A histidine on a helix marks one edge of the site considered here, on a DUF2188 domain-containing protein from Actinomycetes (the sequence may represent a single domain). The same helix presents two leucines and an arginine, and a strand and a loop bearing a second histidine lie nearby. The binder is a 76-residue minibinder. All structures and outcomes below come from computational prediction, and none has been measured in a laboratory.

Target sequence: MPGFLVEYNRRNGDWRVTEFPGEDGHQDALKRRLELEAERVDPDWEIASLNSDSLDTVQKTHARYFEGRELIGA

Starting binder: MEIIADFKPSPNIMVTVAETDKGTLAVQVFIKEPIKKGRLTLPIPDKNGNPREYSFSVDYDEDYKDPNINVLIRRR

Backbone model:
């Protein structure tokens, strides 16, 4: 099942999403979340790993993450 | 980080478990259809491979409406 990594700033609403496609994508998203949480120093950044078949579904179930400005790039 | 389990305890639920570098278990639970509040019990062996179960509350209330639930547990 694909996975999605969402980085969301609670203070200003900035967000970034990274898709991990394929049948094991959800595992990759979880691993990446744990890496980022271990390195995180700014508590305003929320990090979530989500299993979903599509980004559209994630945007419907987690709309608050996507109301602000998308940060483009890795 | 290492994925140590990835399984479906029921047709409606998928569980993925990773062990962090500090030995904590990060458990991601995907719930396909809403369930009422309850407890989920997961059979996750301890570090020595001995059978063990972890139980935690699953709160799928209206405020979350989220099929993805994340729980951190200390592996014993």
């Amino acid at each position: 099942m694909p996975g999605f990594l969402v980085e969301y700033n609670r203070r200003n609403g900035d967000w970034r999403v990274t898709e991990f496609p394929g049948e094991d994508g959800h595992q990759d998203a979880l691993k990446r979340r744990l890496e980022l949480e271990a390195e995180r120093v700014d508590p305003d950044w929320e990090i979530a790993s989500l299993n979903s078949d599509s980004l559209d579904t994630v945007q419907k179930t987690h709309a608050r993450y996507f109301e602000g400005r998308e940060l483009i790039g890795a | 980080m290492e994925i140590i389990a990835d399984f479906k305890p029921s047709p409606n639920i998928m569980v993925t478990v990773a062990e962090t570098d500090k030995g904590t278990l990060a458990v991601q639970v995907f719930i396909k259809e809403p369930i009422k509040k309850g407890r989920l019990t997961l059979p996750i062996p301890d570090k020595n491979g001995n059978p063990r179960e972890y139980s935690f509350s699953v709160d799928y209330d209206e405020d979350y409406k989220d099929p993805n639930i994340n729980v951190l547990i200390r592996r014993r």

Each step applies substitutions to the current lead, the best design up to that point. Residues belong to the binder unless identified as the target's.

## Step 1: D6->K/F30->W/N68->T

In the starting design, D6 hydrogen-bonds to target H26 and Q27, and F30 rests against target M1 and N51. N68 touches target L50 and bonds to the backbone of target N51. Predicted binding after these substitutions is sharply reduced.

The variant cannot be placed reliably and is discarded. Lysine cannot accept hydrogen bonds as aspartate does, but the larger ring at 30 or the shorter side chain at 68 could also be responsible.

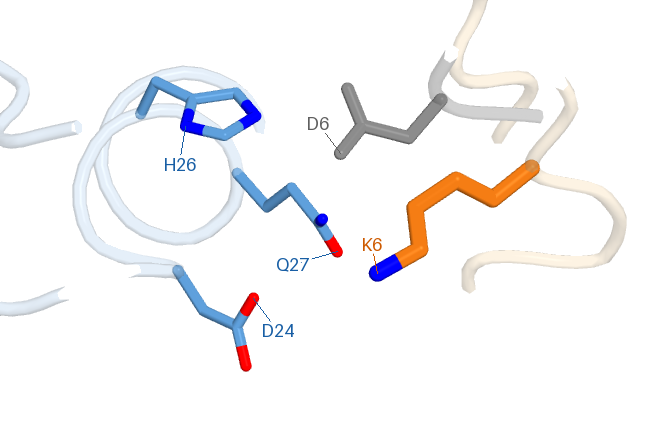
D6->K beside target D24, H26 and Q27, with the old side chain in gray, the new one in orange and target residues in blue. Each close-up shows one of several predicted models, with close polar atoms joined by dashes; the discussion ignores those that don't recur across predictions.

## Step 2: I3->Y/A18->E

I3 lies against target Q27 and K31, and A18 against target L30. With both substitutions, recognition of the target is expected to deteriorate greatly.

No dependable binding arrangement emerges, and the lead stands. A charged glutamate facing a leucine is a plausible cause, although its effect cannot be separated from that of the bulky tyrosine.

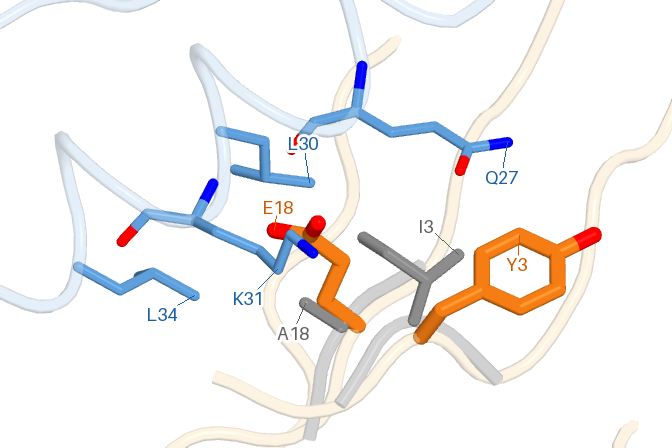
I3->Y/A18->E laid onto the earlier design's pose, with target Q27, L30, K31 and L34.

## Step 3: A26->Q/D66->I/N70->L

A26 touches target L34, while D66 and N70 hydrogen-bond to target H62 and R33, respectively. The change seems to hurt modelled binding severely.

The binder's position becomes uncertain, and the variant is dropped. Two hydrogen-bonding side chains become hydrocarbons and a polar one now faces a leucine, so any of the three may contribute.

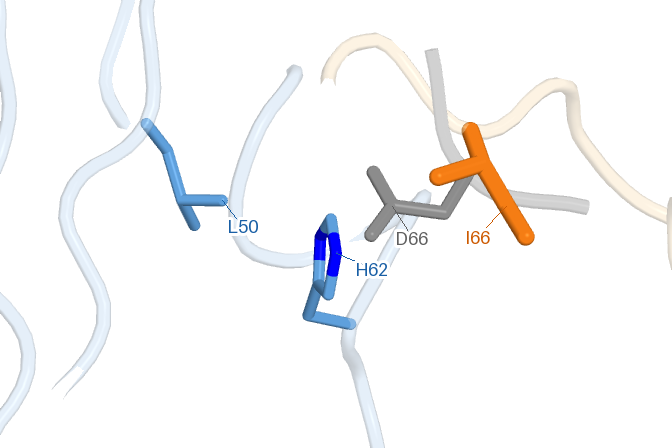
D66->I with target L50 and H62.

## Step 4: A26->I

A26, on the third strand, meets target L34 with only a methyl group. Against the current lead, A26->I likely loses on predicted binding.

The complex is no longer well defined, and alanine stays. Because isoleucine is also hydrophobic, the result suggests a shortage of room against the helix.

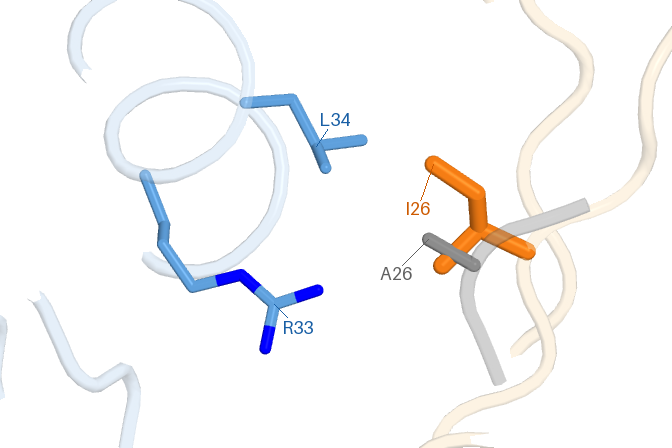
A26->I with target R33 and L34.

## Step 5: M14->I/L72->M

M14, on the second strand, contacts target H26, whereas L72, on the sixth, has no consistent partner. Computed binding after the pair is, tentatively, unchanged.

I14 contacts target M1 instead of H26, M72 grazes target R33, and D6 settles against target Q27. The variant appears to trade one modest contact for another, and it is not adopted.

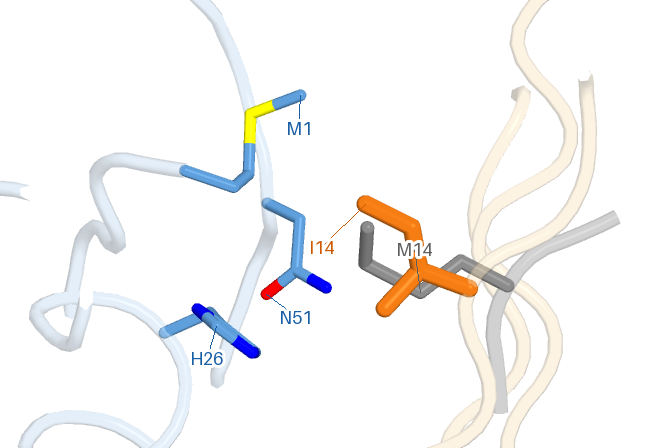
M14->I with target M1, H26 and N51.

## Step 6: M1->G/M14->L/N70->Q

Binder M1 lies on target L34 and E35, M14 touches target H26, and N70 hydrogen-bonds to target R33. With these substitutions, recognition is predicted to improve, and the variant becomes the current lead.

G1 only brushes target K31 and L34, but L14 reaches both target M1 and H26. Q70 keeps the bond to target R33 and adds one to the backbone of target S49. Glutamine's extra methylene may let it bridge helix and strand, though no substitution can be credited alone.

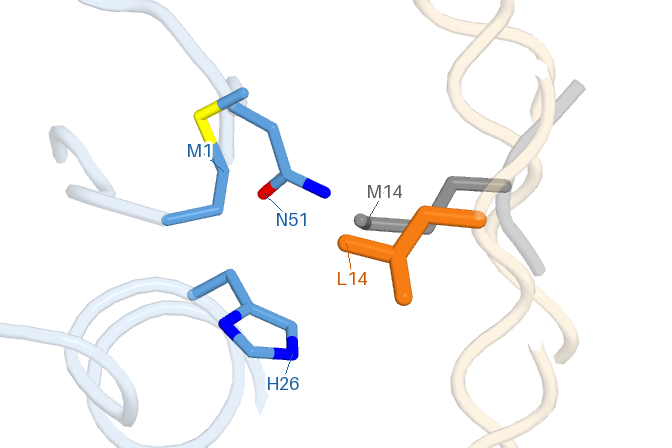
M14->L with target M1, H26 and N51.

## Step 7: G1->M/D66->I/Q70->N

Two reversions accompany a loop substitution. G1 skims the target helix, D66 bonds to target H62, and Q70 bonds to target R33 and S49. The change seems to hurt predicted binding and is not kept.

Binder M1 regains target L34 and E35, I66 touches target T61, and N70 scarcely reaches its partners. L14 also loses target M1, and Q28 loses its bond to the backbone of target S49. The lost hydrogen bonds probably outweigh the restored terminal packing.

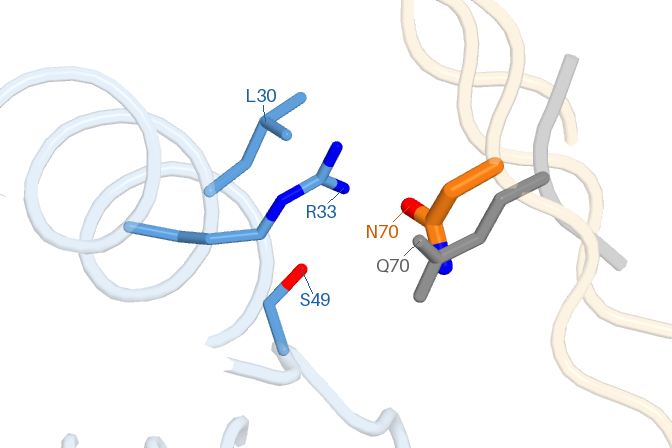
Q70->N with target L30, R33 and S49.

## Step 8: D6->K/D66->H

Each aspartate hydrogen-bonds to a histidine, D6 to target H26 and D66 to target H62. Against the current lead, the pair likely loses on computed binding by a wide margin.

No reliable complex results, and both aspartates stay. The histidines may prefer acidic partners. Both variants containing K6 fare very poorly, but neither tests it alone.

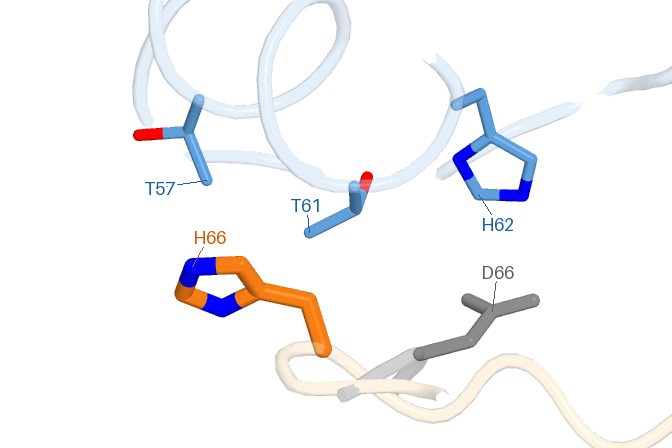
D66->H laid onto the earlier design's pose, with target T57, T61 and H62.

## Step 9: Q28->Y/Q70->S

Both glutamines hydrogen-bond to target S49, and Q70 also bonds to target R33. Modelled binding after their replacement is greatly reduced.

The variant has no trustworthy placement and is set aside. Serine is probably too short to span the same gap, and tyrosine may be too large and rigid to stand in for an amide.

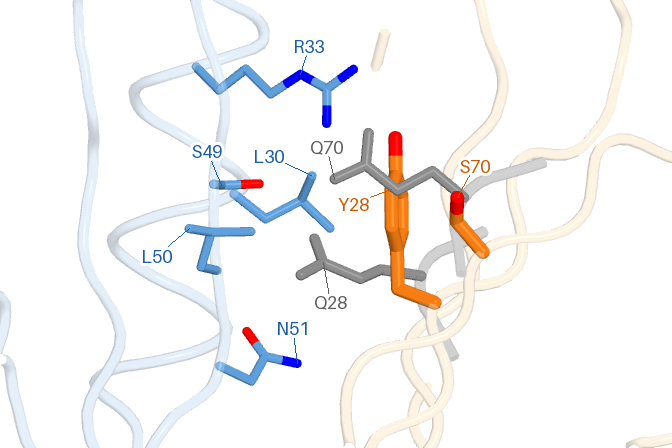
Q28->Y/Q70->S with target L30, R33, S49, L50 and N51.

## Step 10: D66->I

D66, which lies against target H62 and hydrogen-bonds to it, is now replaced alone. Recognition is expected to deteriorate, so aspartate is retained.

I66 contacts target T61 and H62 without the hydrogen bond, while Y64 gains contact with target H62 and a bond to target R64. These additions apparently do not make up for the carboxylate. The substitution may therefore account for part of the losses in steps 3 and 7.

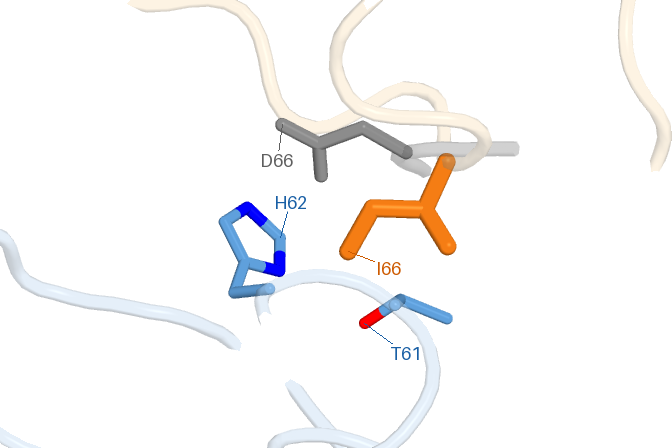
D66->I with target T61 and H62.

## Step 11: A18->L

A18, on the second strand, sits against target L30. The change seems to hurt predicted binding badly.

The binder finds no definite position, and alanine stays. Together with the glutamate variant of step 2, this points to size as the constraint: even a hydrophobic side chain may push the sheet away from the helix.

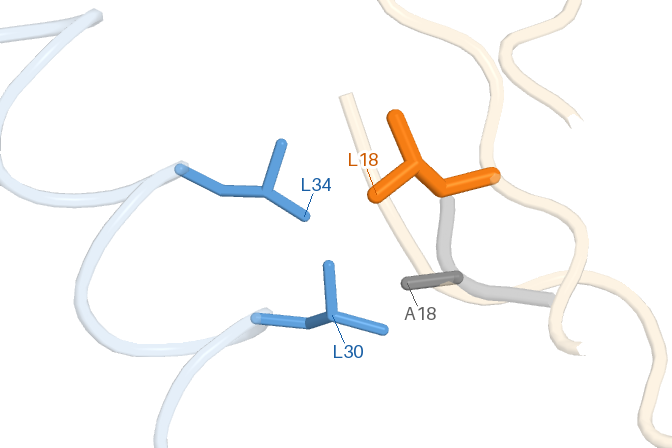
A18->L with target L30 and L34.

## Step 12: N68->Q

Loop residue N68 touches target L50 and bonds to the backbone of target N51. Against the current lead, N68->Q likely loses on modelled binding and is not adopted.

Q68 preserves both interactions and adds packing against target N51, so the contacts do not explain the loss.

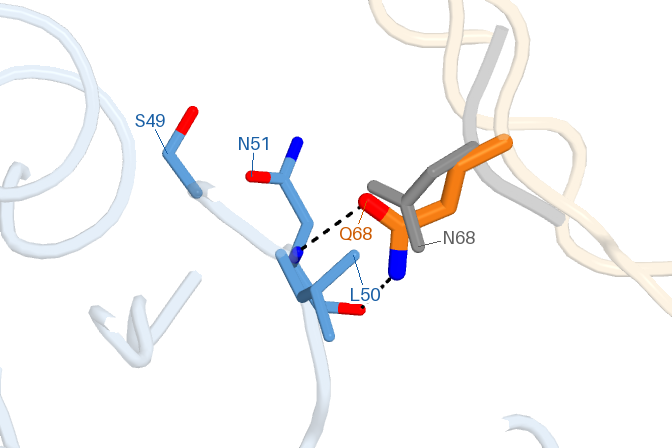
N68->Q with target S49, L50 and N51.

## Step 13: N68->S

The same asparagine, beside target L50 and N51, is now shortened. Computed binding after the substitution is strongly reduced.

The complex cannot be modelled with confidence, and N68 remains. Serine may fall short of the target backbone. With a longer amide also disfavored, asparagine appears to offer a suitable combination of reach and hydrogen-bond geometry.

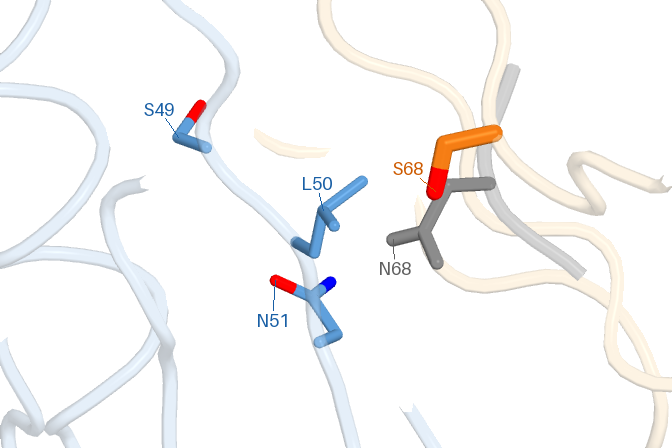
N68->S with target S49, L50 and N51.

## Step 14: E33->G

E33 lies in a loop and makes no persistent contact with the target. With glycine there, recognition is predicted to improve, and the variant becomes the current lead.

G33 has no steady partner either, although T20 recovers its contact with target L34. Added loop flexibility or the removal of a charge might act indirectly, but the cause is unclear.

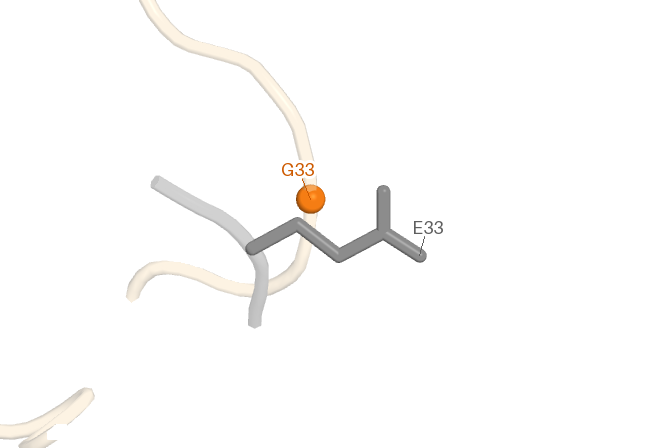
E33->G, with no target residue close enough to draw.

## Step 15: P51->T/R75->I

Neither P51, on the fifth strand, nor R75, on the sixth, consistently touches the target. The change seems to help modelled binding, and both substitutions are carried forward.

The new residues also lack steady contacts, yet the interface shifts. Q70 now lies against target L50 and N51 and bonds to the latter's backbone. Meanwhile T16 loses target H26, N68 loses target L50, and D66 loses its hydrogen bond to target H62. Threonine and isoleucine favor strands, whereas proline disrupts them, so a more regular sheet is one possible explanation.

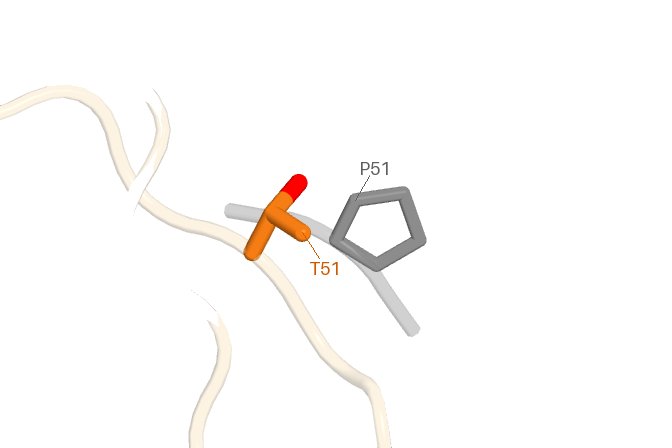
P51->T, with no target residue near enough to show.

## Step 16: Y64->G

Loop residue Y64 nestles against target H62, R64 and Y65 and hydrogen-bonds to the last two. Against the current lead, Y64->G likely loses on predicted binding.

G64 holds none of these contacts, and tyrosine is retained. The loss probably reflects the missing aromatic surface and hydrogen bonds, perhaps compounded by a looser loop.

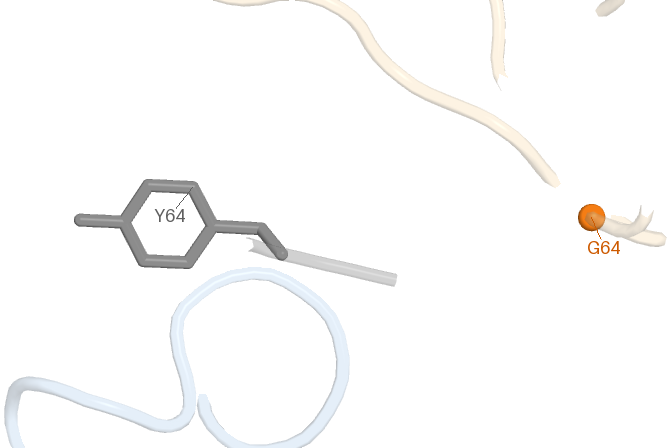
Y64->G, with the old binder laid onto the new pose and no target residue close enough to draw.

## Step 17: L14->T/Q70->S/R74->N

L14 touches target H26, and Q70 engages target L50 and N51. R74 forms a salt bridge with target E37 while lying near the like-charged target R33. Expected binding after these substitutions is far weaker, and the lead stands.

T14 and N74 have no stable contacts, S70 only grazes target S49 and L50, and T20 loses target L34. All three replacements are shorter and probably fail to reach their partners, though their individual costs are unresolved.

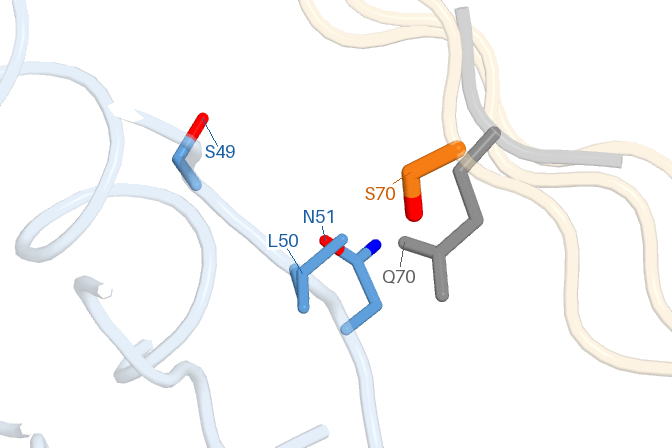
Q70->S with target S49, L50 and N51.

## Final design and target preferences

The best design is the lead from step 15, carrying M1->G/M14->L/E33->G/P51->T/N70->Q/R75->I. Its predicted binding is far better than that of the starting design, and its interface is modelled with confidence.

Final binder: GEIIADFKPSPNILVTVAETDKGTLAVQVFIKGPIKKGRLTLPIPDKNGNTREYSFSVDYDEDYKDPNIQVLIRIR

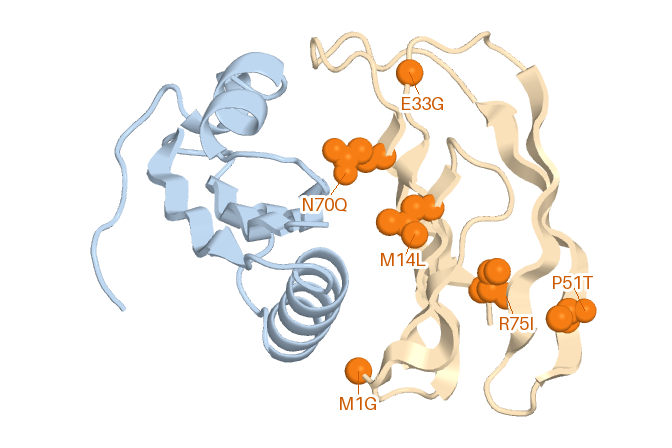
The whole final complex, with the target in pale blue, the binder in pale orange and side chains that differ from the start as orange spheres.

Against the target helix, the predictions favor a flat sheet surface. T16 and A18 meet target L30, and T20 and A26 meet target L34. The alanines are best left small, since enlarging either alone is disfavored. Around this patch, the preferred design places an aspartate at 6 for target H26 and Q27, hydrophobic residues at 3, 14, 30 and 72, and an arginine at 74 for target E37. Support for these comes only from contacts and combined substitutions.

Along target S49 to N51, the predictions favor amides of particular lengths: glutamine at 28 and 70, and asparagine at 68, although N68 has no steady contact in the final model. Near target T61 to Y65, they favor tyrosine at 64 and aspartate at 66.

They argue against bulk opposite the target's helix leucines, against replacing the aspartates that face its histidines, and against shortening the side chains that reach its strand. Away from the interface, they favor a loop glycine at 33 and the pair of strand-forming residues at 51 and 75.